# Recognition of a cupin domain by a nanobody

A glutamate, lying on a strand close to a lysine and to two phenylalanines, was the most distinctive residue of the site examined here. The target was a cupin type-2 domain-containing protein, possibly a single domain of it, and the binder was a nanobody of 118 residues. Nothing was tested at the bench: all structures and all effects on binding were model predictions.

Target sequence: MVKNLFSAIPAKLEQEAFNSLLEHNAVKIERIVSEGHTSPESGWYDQDLHEWVLIIQGEGHLEFEDGRIEKMKAGDHLNIPARVKHKVCWTDPNQKTIWLAVFYQD

Starting nanobody: QVQLVETGGGLVQAGGSLRLSCATSGFPFIIKNMGWYRQAPGKERELVASIRHEGRTNYADSVKGRFTISRDNAKNTISLEMNSLKPDDTAVYYCNIVDDNGEPGDNWGQGTQVTVSS

Computed backbone of the complex, before any changes:
């Protein structure tokens, strides 16, 4: 069945929405929807999978433990190696930002 | 094929601590969200805590600040550290493969009994 990344997005989001799109032994593809949401203040993502992330629409900023900020808008993509600490430090509060994340192993 | 084996339950005094463990096999653990459910006699199973594949956690209000869920992708295990236990925490505890909303899948282990006495 054909599915659409822009469908089934709640009008109001209390927090980021996560939806698994594909799961296989070494790969997971996930849609993430933000609207002004950021990562929890006290935590970093520090995951065992590599993450390739693309913004389909909107804008979001990733902060890395070394202080680097990567500002991303529609069409931008980035690969984050496993165990590289990062978090979402800003997402545009005036629109839905749709991220496509691909988690994979070596 | 899918196996979920809960251990670590027992009898403990109110205010005490326990650490539960769930050994898993037969599925690609590293990409799955996992959770702990519990069921007291005569009640429905309820979600206690969940942990996403990347590590983000969620907790039922009744256990926030007292319980900590964690995962070990190298060992294909999840754990539940339970502190400040109350008689109301008495239940059989089950681990489970959960979806993005914390809803349970079809595979259940035998569970492990936790009994908290006053």
């Amino acid at each position: 069945m054909v599915k659409n990344l822009f469908s089934a997005i709640p009008a109001k989001l209390e927090q980021e929405a996560f939806n698994s799109l594909l799961e296989h032994n070494a790969v997971k593809i996930e849609r993430i929807v933000s609207e002004g949401h950021t990562s929890p203040e006290s935590g970093w993502y520090d995951q065992d999978l590599h993450e390739w992330v693309l913004i389909i629409q909107g804008e979001g900023h990733l902060e890395f433990e070394d202080g680097r900020i990567e500002k991303m808008k529609a069409g931008d993509h980035l690969n984050i190696p496993a165990r590289v600490k990062h978090k979402v430090c800003w997402t545009d509060p005036n629109q839905k930002t749709i991220w496509l994340a691909v988690f994979y192993q070596d | 094929q899918v196996q979920l084996v809960e251990t670590g339950g027992g009898l403990v005094q109110a205010g005490g601590s326990l650490r539960l463990s769930c050994a898993t096999s037969g599925f690609p653990f590293i990409i799955k969200n996992m959770g702990w459910y519990r069921q007291a006699p005569g009640k429905e199973r309820e979600l206690v805590a969940s942990i996403r594949h990347e590590g983000r956690t969620n907790y039922a209000d009744s256990v926030k600040g007292r319980f900590t869920i964690s995962r070990d992708n190298a060992k294909n295990t999840i754990s539940l550290e339970m502190n400040s236990l109350k008689p109301d925490d008495t239940a059989v505890y089950y681990c489970n493969i959960v979806d993005d909303n914390g809803e349970p899948g079809d595979n259940w282990g035998q569970g492990t009994q936790v009994t908290v006495s006053s």

Residues were numbered sequentially along each chain, without an antibody numbering scheme. The starting design met the target through its three complementarity-determining loops, CDR1, CDR2 and CDR3, and through framework Asn73, which hydrogen-bonded to target Asp48. Each mutation was made in the nanobody and judged against the baseline, the best design up to that point.

(1) His53Glu replaced a CDR2 histidine that lay against target Lys28 and Phe103 and hydrogen-bonded to Glu30. Predicted affinity fell sharply. The glutamate formed a salt bridge with Lys28 and touched Leu49, but it left Phe103 and put a negative charge beside Glu30. The new ion pair apparently could not pay for that repulsion and the missing ring. His53 was retained.

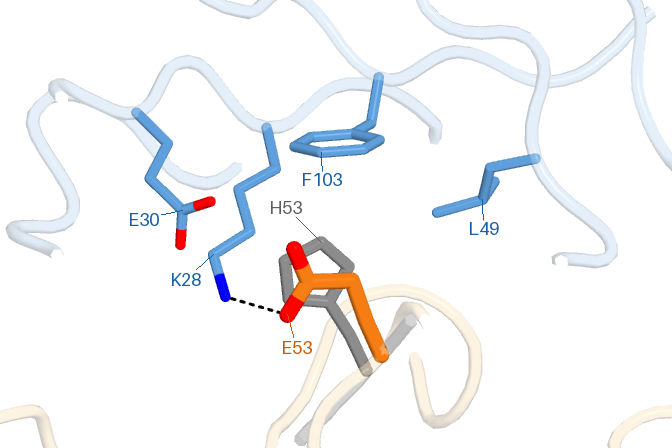
His53Glu with target Lys28, Glu30, Leu49 and Phe103; in the close-ups the old side chain is gray, the new one orange and the target's residues blue. Here and below, any dashes link polar atoms that lie close in one sampled model; the description keeps to bonds found in a majority of the models.

(2) Arg56Ser shortened a CDR2 residue that formed a salt bridge with target Glu16 and rested on Phe18. The mutation was computed to be favorable and entered the baseline. Serine gave up both interactions and only grazed Tyr45, so the contacts did not explain the gain. Holding a long, flexible arginine in place may have cost more than its salt bridge returned.

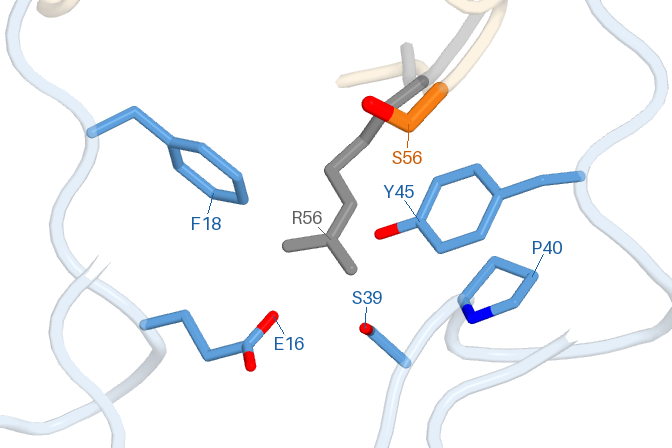
Arg56Ser with target Glu16, Phe18 and Tyr45.

(3) Asn33Trp put a large ring system at a CDR1 position that had only brushed target Lys28. The mutant ranked lower and was set aside. Tryptophan reached Phe18, and binder His53 picked up Leu49. However, His53 lost its hydrogen bond to Glu30, and binder Asp100 came away from Phe18. The added bulk probably displaced neighbors that were already well seated.

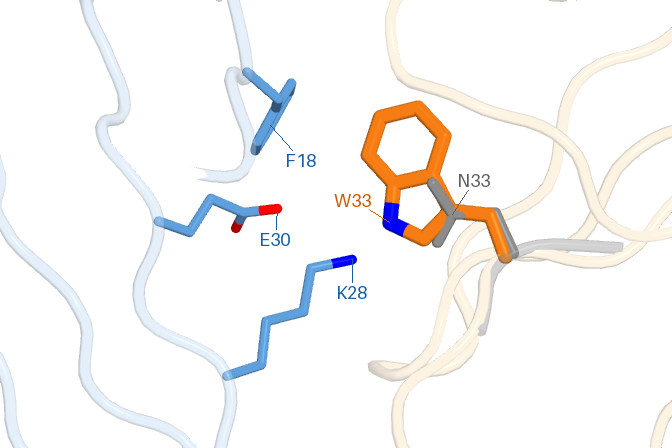
Asn33Trp with target Phe18, Lys28 and Glu30.

(4) Arg52Lys altered a CDR2 residue that lay on target Phe18 and formed a salt bridge with Glu30. A predicted loss followed, and arginine stayed. Although still positive, lysine made no salt bridge and hardly reached Phe18. Binder His53 also lost its bond to Glu30, and binder Asp100 its contact with Phe18. Charge alone seemed insufficient: arginine's flat guanidinium group can rest on a ring while donating hydrogen bonds to a carboxylate.

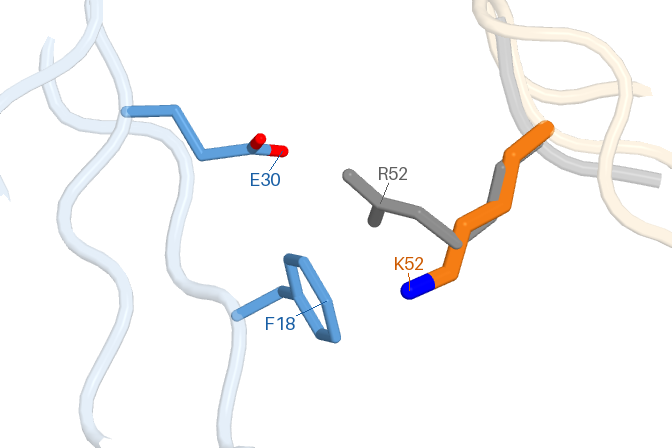
Arg52Lys with target Phe18 and Glu30.

(5) Pro28Thr changed a CDR1 proline that sat against target Asn25. Predicted affinity was essentially unchanged, and the baseline kept proline. Threonine preserved the contact and added a hydrogen bond to Asn25, while binder Ile30 lost touch with Gln105. These changes may have cancelled, or the new bond may merely have replaced one to water.

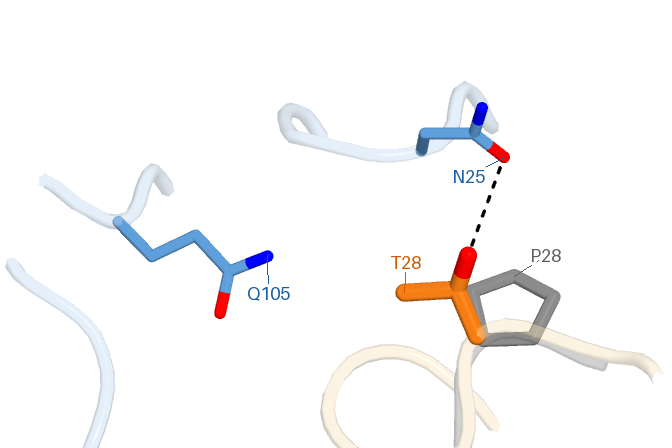
Pro28Thr with target Asn25 and Gln105.

(6) Glu54Val removed an acidic CDR2 side chain that leaned on target Tyr45 and Gln47. Predicted affinity rose, and the mutant became the baseline. Valine kept both contacts and added Phe103. Binder Ile31 gained contacts with Val27 and Leu49, and binder His53 switched its hydrogen bond from Glu30 to Lys28. A compact, nonpolar group probably suited this partly aromatic patch better than a carboxylate, which is costly to strip of water.

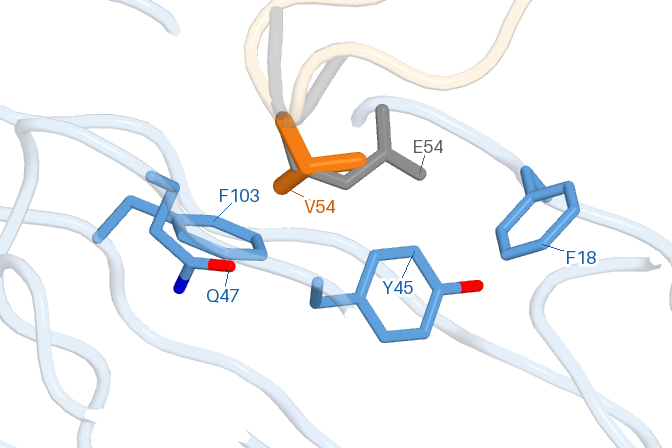
Glu54Val with target Phe18, Tyr45, Gln47 and Phe103.

(7) Lys32Thr replaced the CDR1 lysine that formed a salt bridge with target Glu23. The mutant ranked far worse and was discarded. Threonine made no lasting contact with the target, and binder Asp100 slipped off Phe18. Unlike the ion pair at binder position 56, this one appeared to matter, and a short, neutral side chain could not stand in for it.

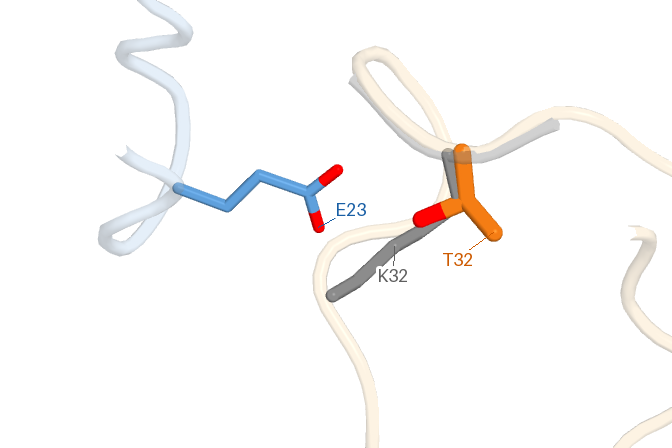
Lys32Thr with target Glu23.

(8) Val54Asp placed an acid where the CDR2 valine touched target Tyr45, Gln47 and Phe103. This was computed to be unfavorable, so valine remained. Aspartate kept Tyr45 and Gln47 but lost Phe103 and brought its charge near Glu30. Binder Ile31 gave up Val27 and Leu49, and the hydrogen bond of binder His53 returned to Glu30. The reversal of valine's gains suggested that an acid was poorly suited here.

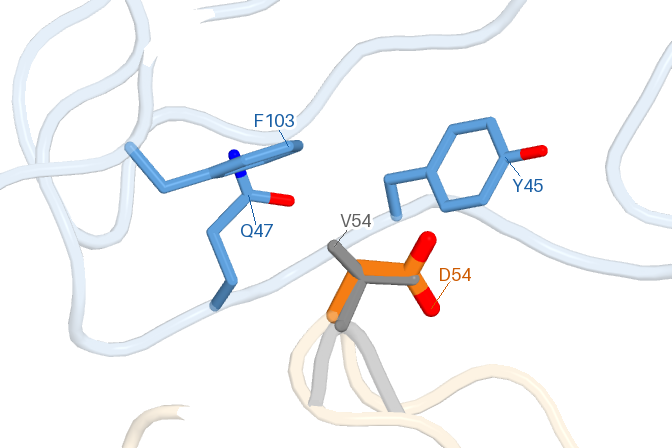
Val54Asp with target Tyr45, Gln47 and Phe103.

(9) Ile31Met lengthened a CDR1 residue that contacted target Glu23, Val27, Lys28 and Leu49 and made a backbone hydrogen bond to Lys28. The result was a predicted gain, and methionine was carried forward alongside Ser56 and Val54. It left Glu23, kept the other interactions, and extended to Ala26 and Gln105. The unbranched, flexible chain probably followed this stretch of surface more closely than isoleucine could.

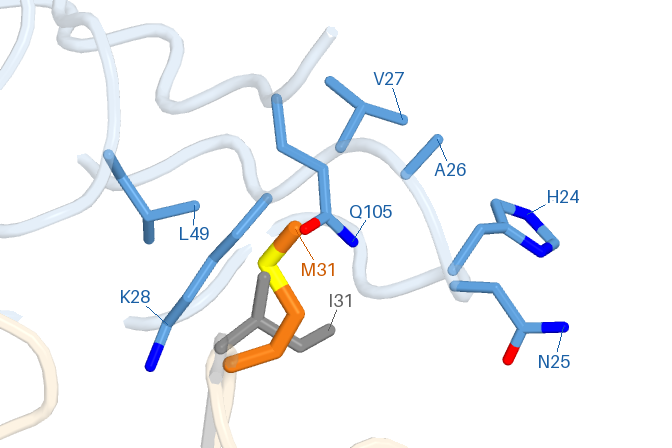
Ile31Met with target Ala26, Val27, Lys28, Leu49 and Gln105.

(10) His53Met exchanged the CDR2 histidine, which by now hydrogen-bonded to target Lys28 and lay against both Lys28 and Phe103. The mutant ranked much lower, and histidine was kept. Methionine touched the same two residues without the hydrogen bond. Binder Met31 no longer packed against Lys28, and new contacts elsewhere, including a backbone hydrogen bond from binder Val54 to target Asp46, did not compensate. Together with the glutamate mutant, this suggested a need for a ring that could both pack and hydrogen-bond.

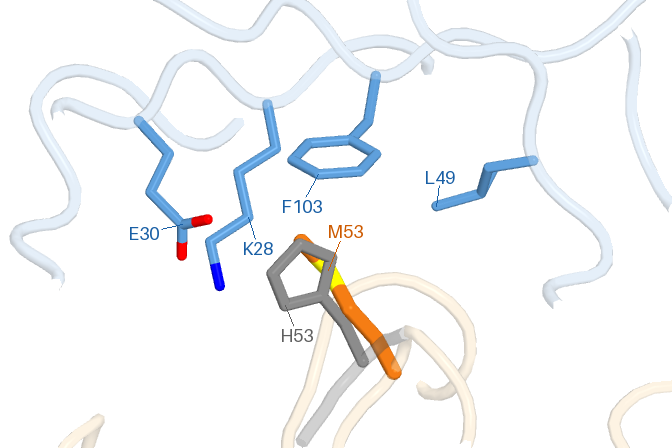
His53Met with target Lys28, Glu30, Leu49 and Phe103.

(11) Val54Tyr enlarged the CDR2 residue nestled against target Tyr45, Gln47 and Phe103. Predicted affinity dropped steeply, and the mutation was not adopted. Tyrosine kept Tyr45 and Gln47 but traded Phe103 for Phe18. Binder Asp100 lost Phe18, and binder His53 moved its hydrogen bond from Lys28 to Glu30. The ring was probably too large for the space that valine filled, despite its aromatic surroundings.

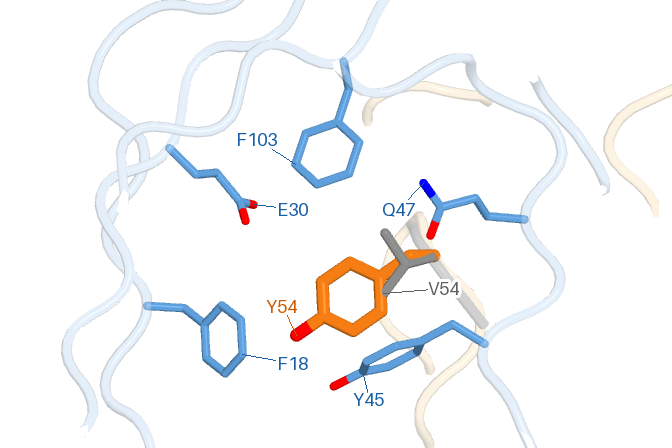
Val54Tyr with target Phe18, Glu30, Tyr45, Gln47 and Phe103.

(12) Arg52Leu substituted a branched hydrocarbon for the CDR2 arginine that spanned target Phe18 and Glu30. It was computed to be strongly unfavorable and was rejected. Leucine held no stable contact with the target, and binder Asp100 again left Phe18. Binder His53 turned from Lys28 to Glu30, but its hydrogen bond was presumably a poor replacement for the salt bridge.

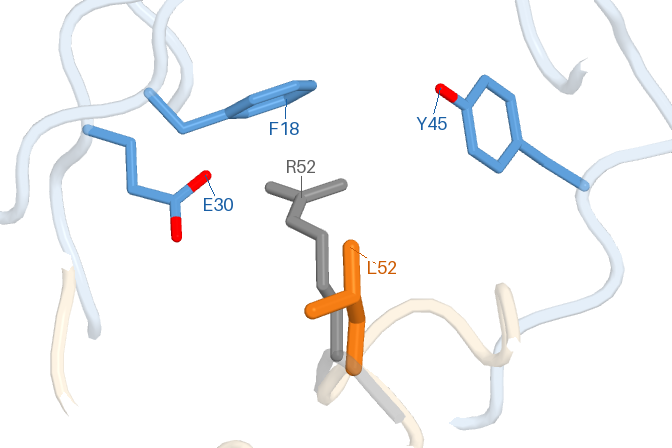
Arg52Leu with target Phe18, Glu30 and Tyr45.

(13) Asp100Arg reversed the charge of a CDR3 residue that touched target Phe18, Asn19 and Ser20, hydrogen-bonded to the Ser20 backbone, and sat near the like charge of Glu30. A large predicted loss left the baseline as it was. The new arginine touched only Phe18, while binder Arg52 lost both Phe18 and its salt bridge with Glu30. A second large cation probably crowded or repelled the first, outweighing any relief of the repulsion between acids.

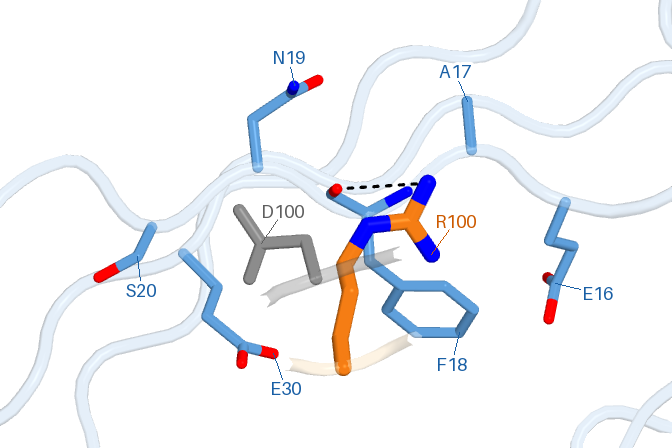
Asp100Arg with target Phe18, Asn19, Ser20 and Glu30.

(14) Asp100Asn neutralized the same CDR3 residue, which lay along target Phe18, Asn19 and Ser20, with little change of shape. The mutant ranked about level with the baseline, which retained aspartate. Asparagine touched Phe18 and hydrogen-bonded to its backbone instead of that of Ser20, and binder Arg52 kept its contacts. Removing the repulsion from Glu30 may have offset the lost contacts. A small polar side chain seemed to matter more here than a negative charge.

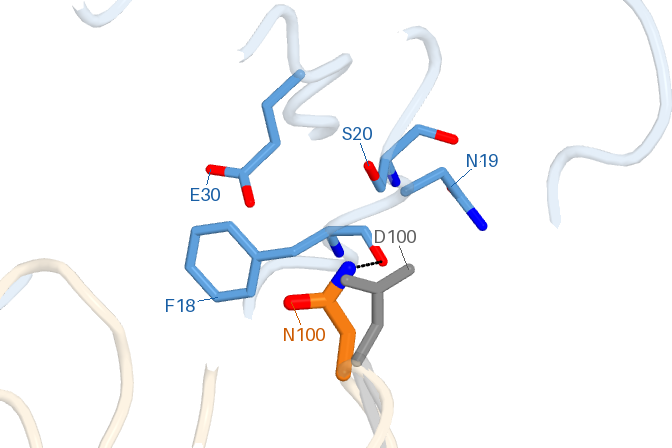
Asp100Asn with target Phe18, Asn19, Ser20 and Glu30.

(15) Arg52Met put a long, neutral chain in place of the CDR2 arginine that engaged target Phe18 and Glu30. Predicted affinity fell by a wide margin, and arginine was kept. Methionine did rest on Phe18, but it could not pair with Glu30, and binder Asp100 lost its hold on Phe18. Covering the ring was evidently not enough without the charge.

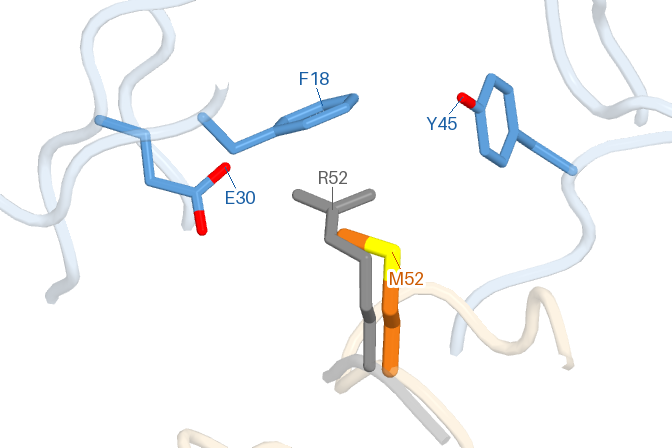
Arg52Met with target Phe18, Glu30 and Tyr45.

(16) Arg52Lys was revisited in the baseline that now carried Val54 and Met31, where the arginine still contacted target Phe18 and Glu30. The mutant ranked worse and was dropped. This time lysine lay against Phe18, yet it still formed no salt bridge, and binder Asp100 again lost Phe18. The predicted loss was smaller than with leucine or methionine, suggesting that a positive charge had some value even without direct pairing.

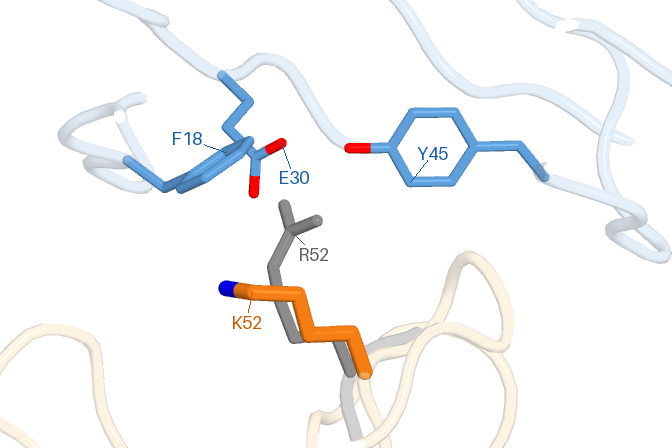
Arg52Lys with target Phe18, Glu30 and Tyr45.

(17) Arg52Phe introduced an aromatic ring where the CDR2 arginine met target Phe18 and Glu30. The predicted loss was large, and the baseline stood. The phenylalanine did not stack on Phe18 or make any other persistent contact, and binder His53 shifted its hydrogen bond to Glu30. A flat shape without a charge apparently could not reproduce arginine's role.

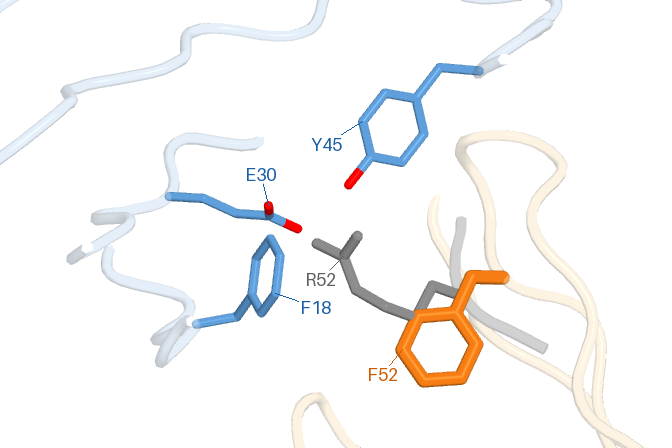
Arg52Phe with target Phe18, Glu30 and Tyr45.

(18) Val54Asp was repeated with Met31 present, again replacing the valine that touched target Tyr45, Gln47 and Phe103. Predicted affinity fell, and valine was retained. Aspartate lost Phe103, and binder His53 exchanged Lys28 for Glu30 as its hydrogen-bond partner. No close approach of the aspartate to Glu30 appeared this time, so poorer nonpolar packing was the likelier common cause of the two losses.

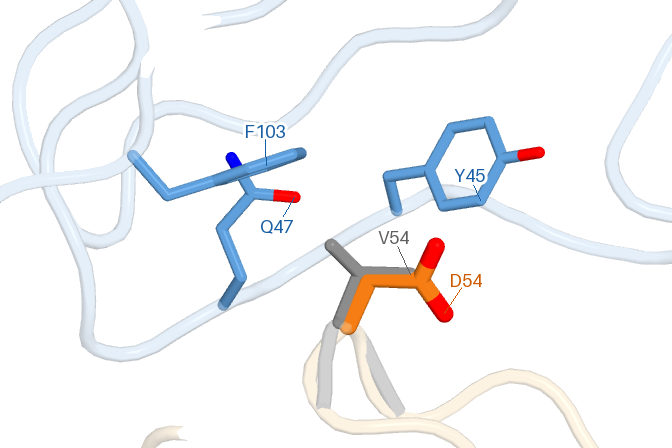
Val54Asp with target Tyr45, Gln47 and Phe103.

The best design combined Ile31Met, Glu54Val and Arg56Ser. It ranked far higher than the starting nanobody, and its interface was modelled with confidence.

Final nanobody: QVQLVETGGGLVQAGGSLRLSCATSGFPFIMKNMGWYRQAPGKERELVASIRHVGSTNYADSVKGRFTISRDNAKNTISLEMNSLKPDDTAVYYCNIVDDNGEPGDNWGQGTQVTVSS

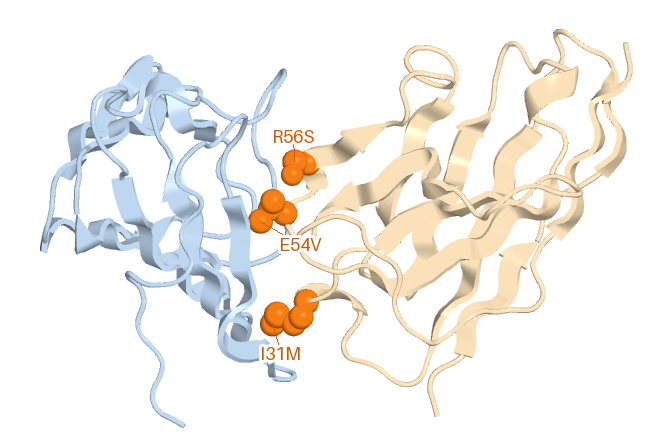
The final complex, with the target in pale blue, the binder in pale orange and the side chains that differ from the start as orange spheres.

For this target, the predictions favored a binder that met two acids with well-placed cations: Arg52 against target Glu30 and Phe18, and Lys32 against target Glu23. They favored histidine at binder position 53, packing on target Lys28 and Phe103 while making a hydrogen bond. Nonpolar side chains did best when they matched the space, with compact Val54 against target Tyr45, Gln47 and Phe103, and flexible Met31 along target Ala26, Val27, Lys28, Leu49 and Gln105. Binder position 100 accepted either aspartate or asparagine beside target Phe18, position 28 accepted proline or threonine, and position 56 was better served by serine than by arginine.

The predictions disfavored every tested replacement of binder Arg52, Lys32 and His53, along with acids at position 54, bulky aromatics at 33 or 54, and arginine at 100. New salt bridges or aromatic contacts brought no predicted gain when they came at the expense of the interactions around target Glu30 and Phe18.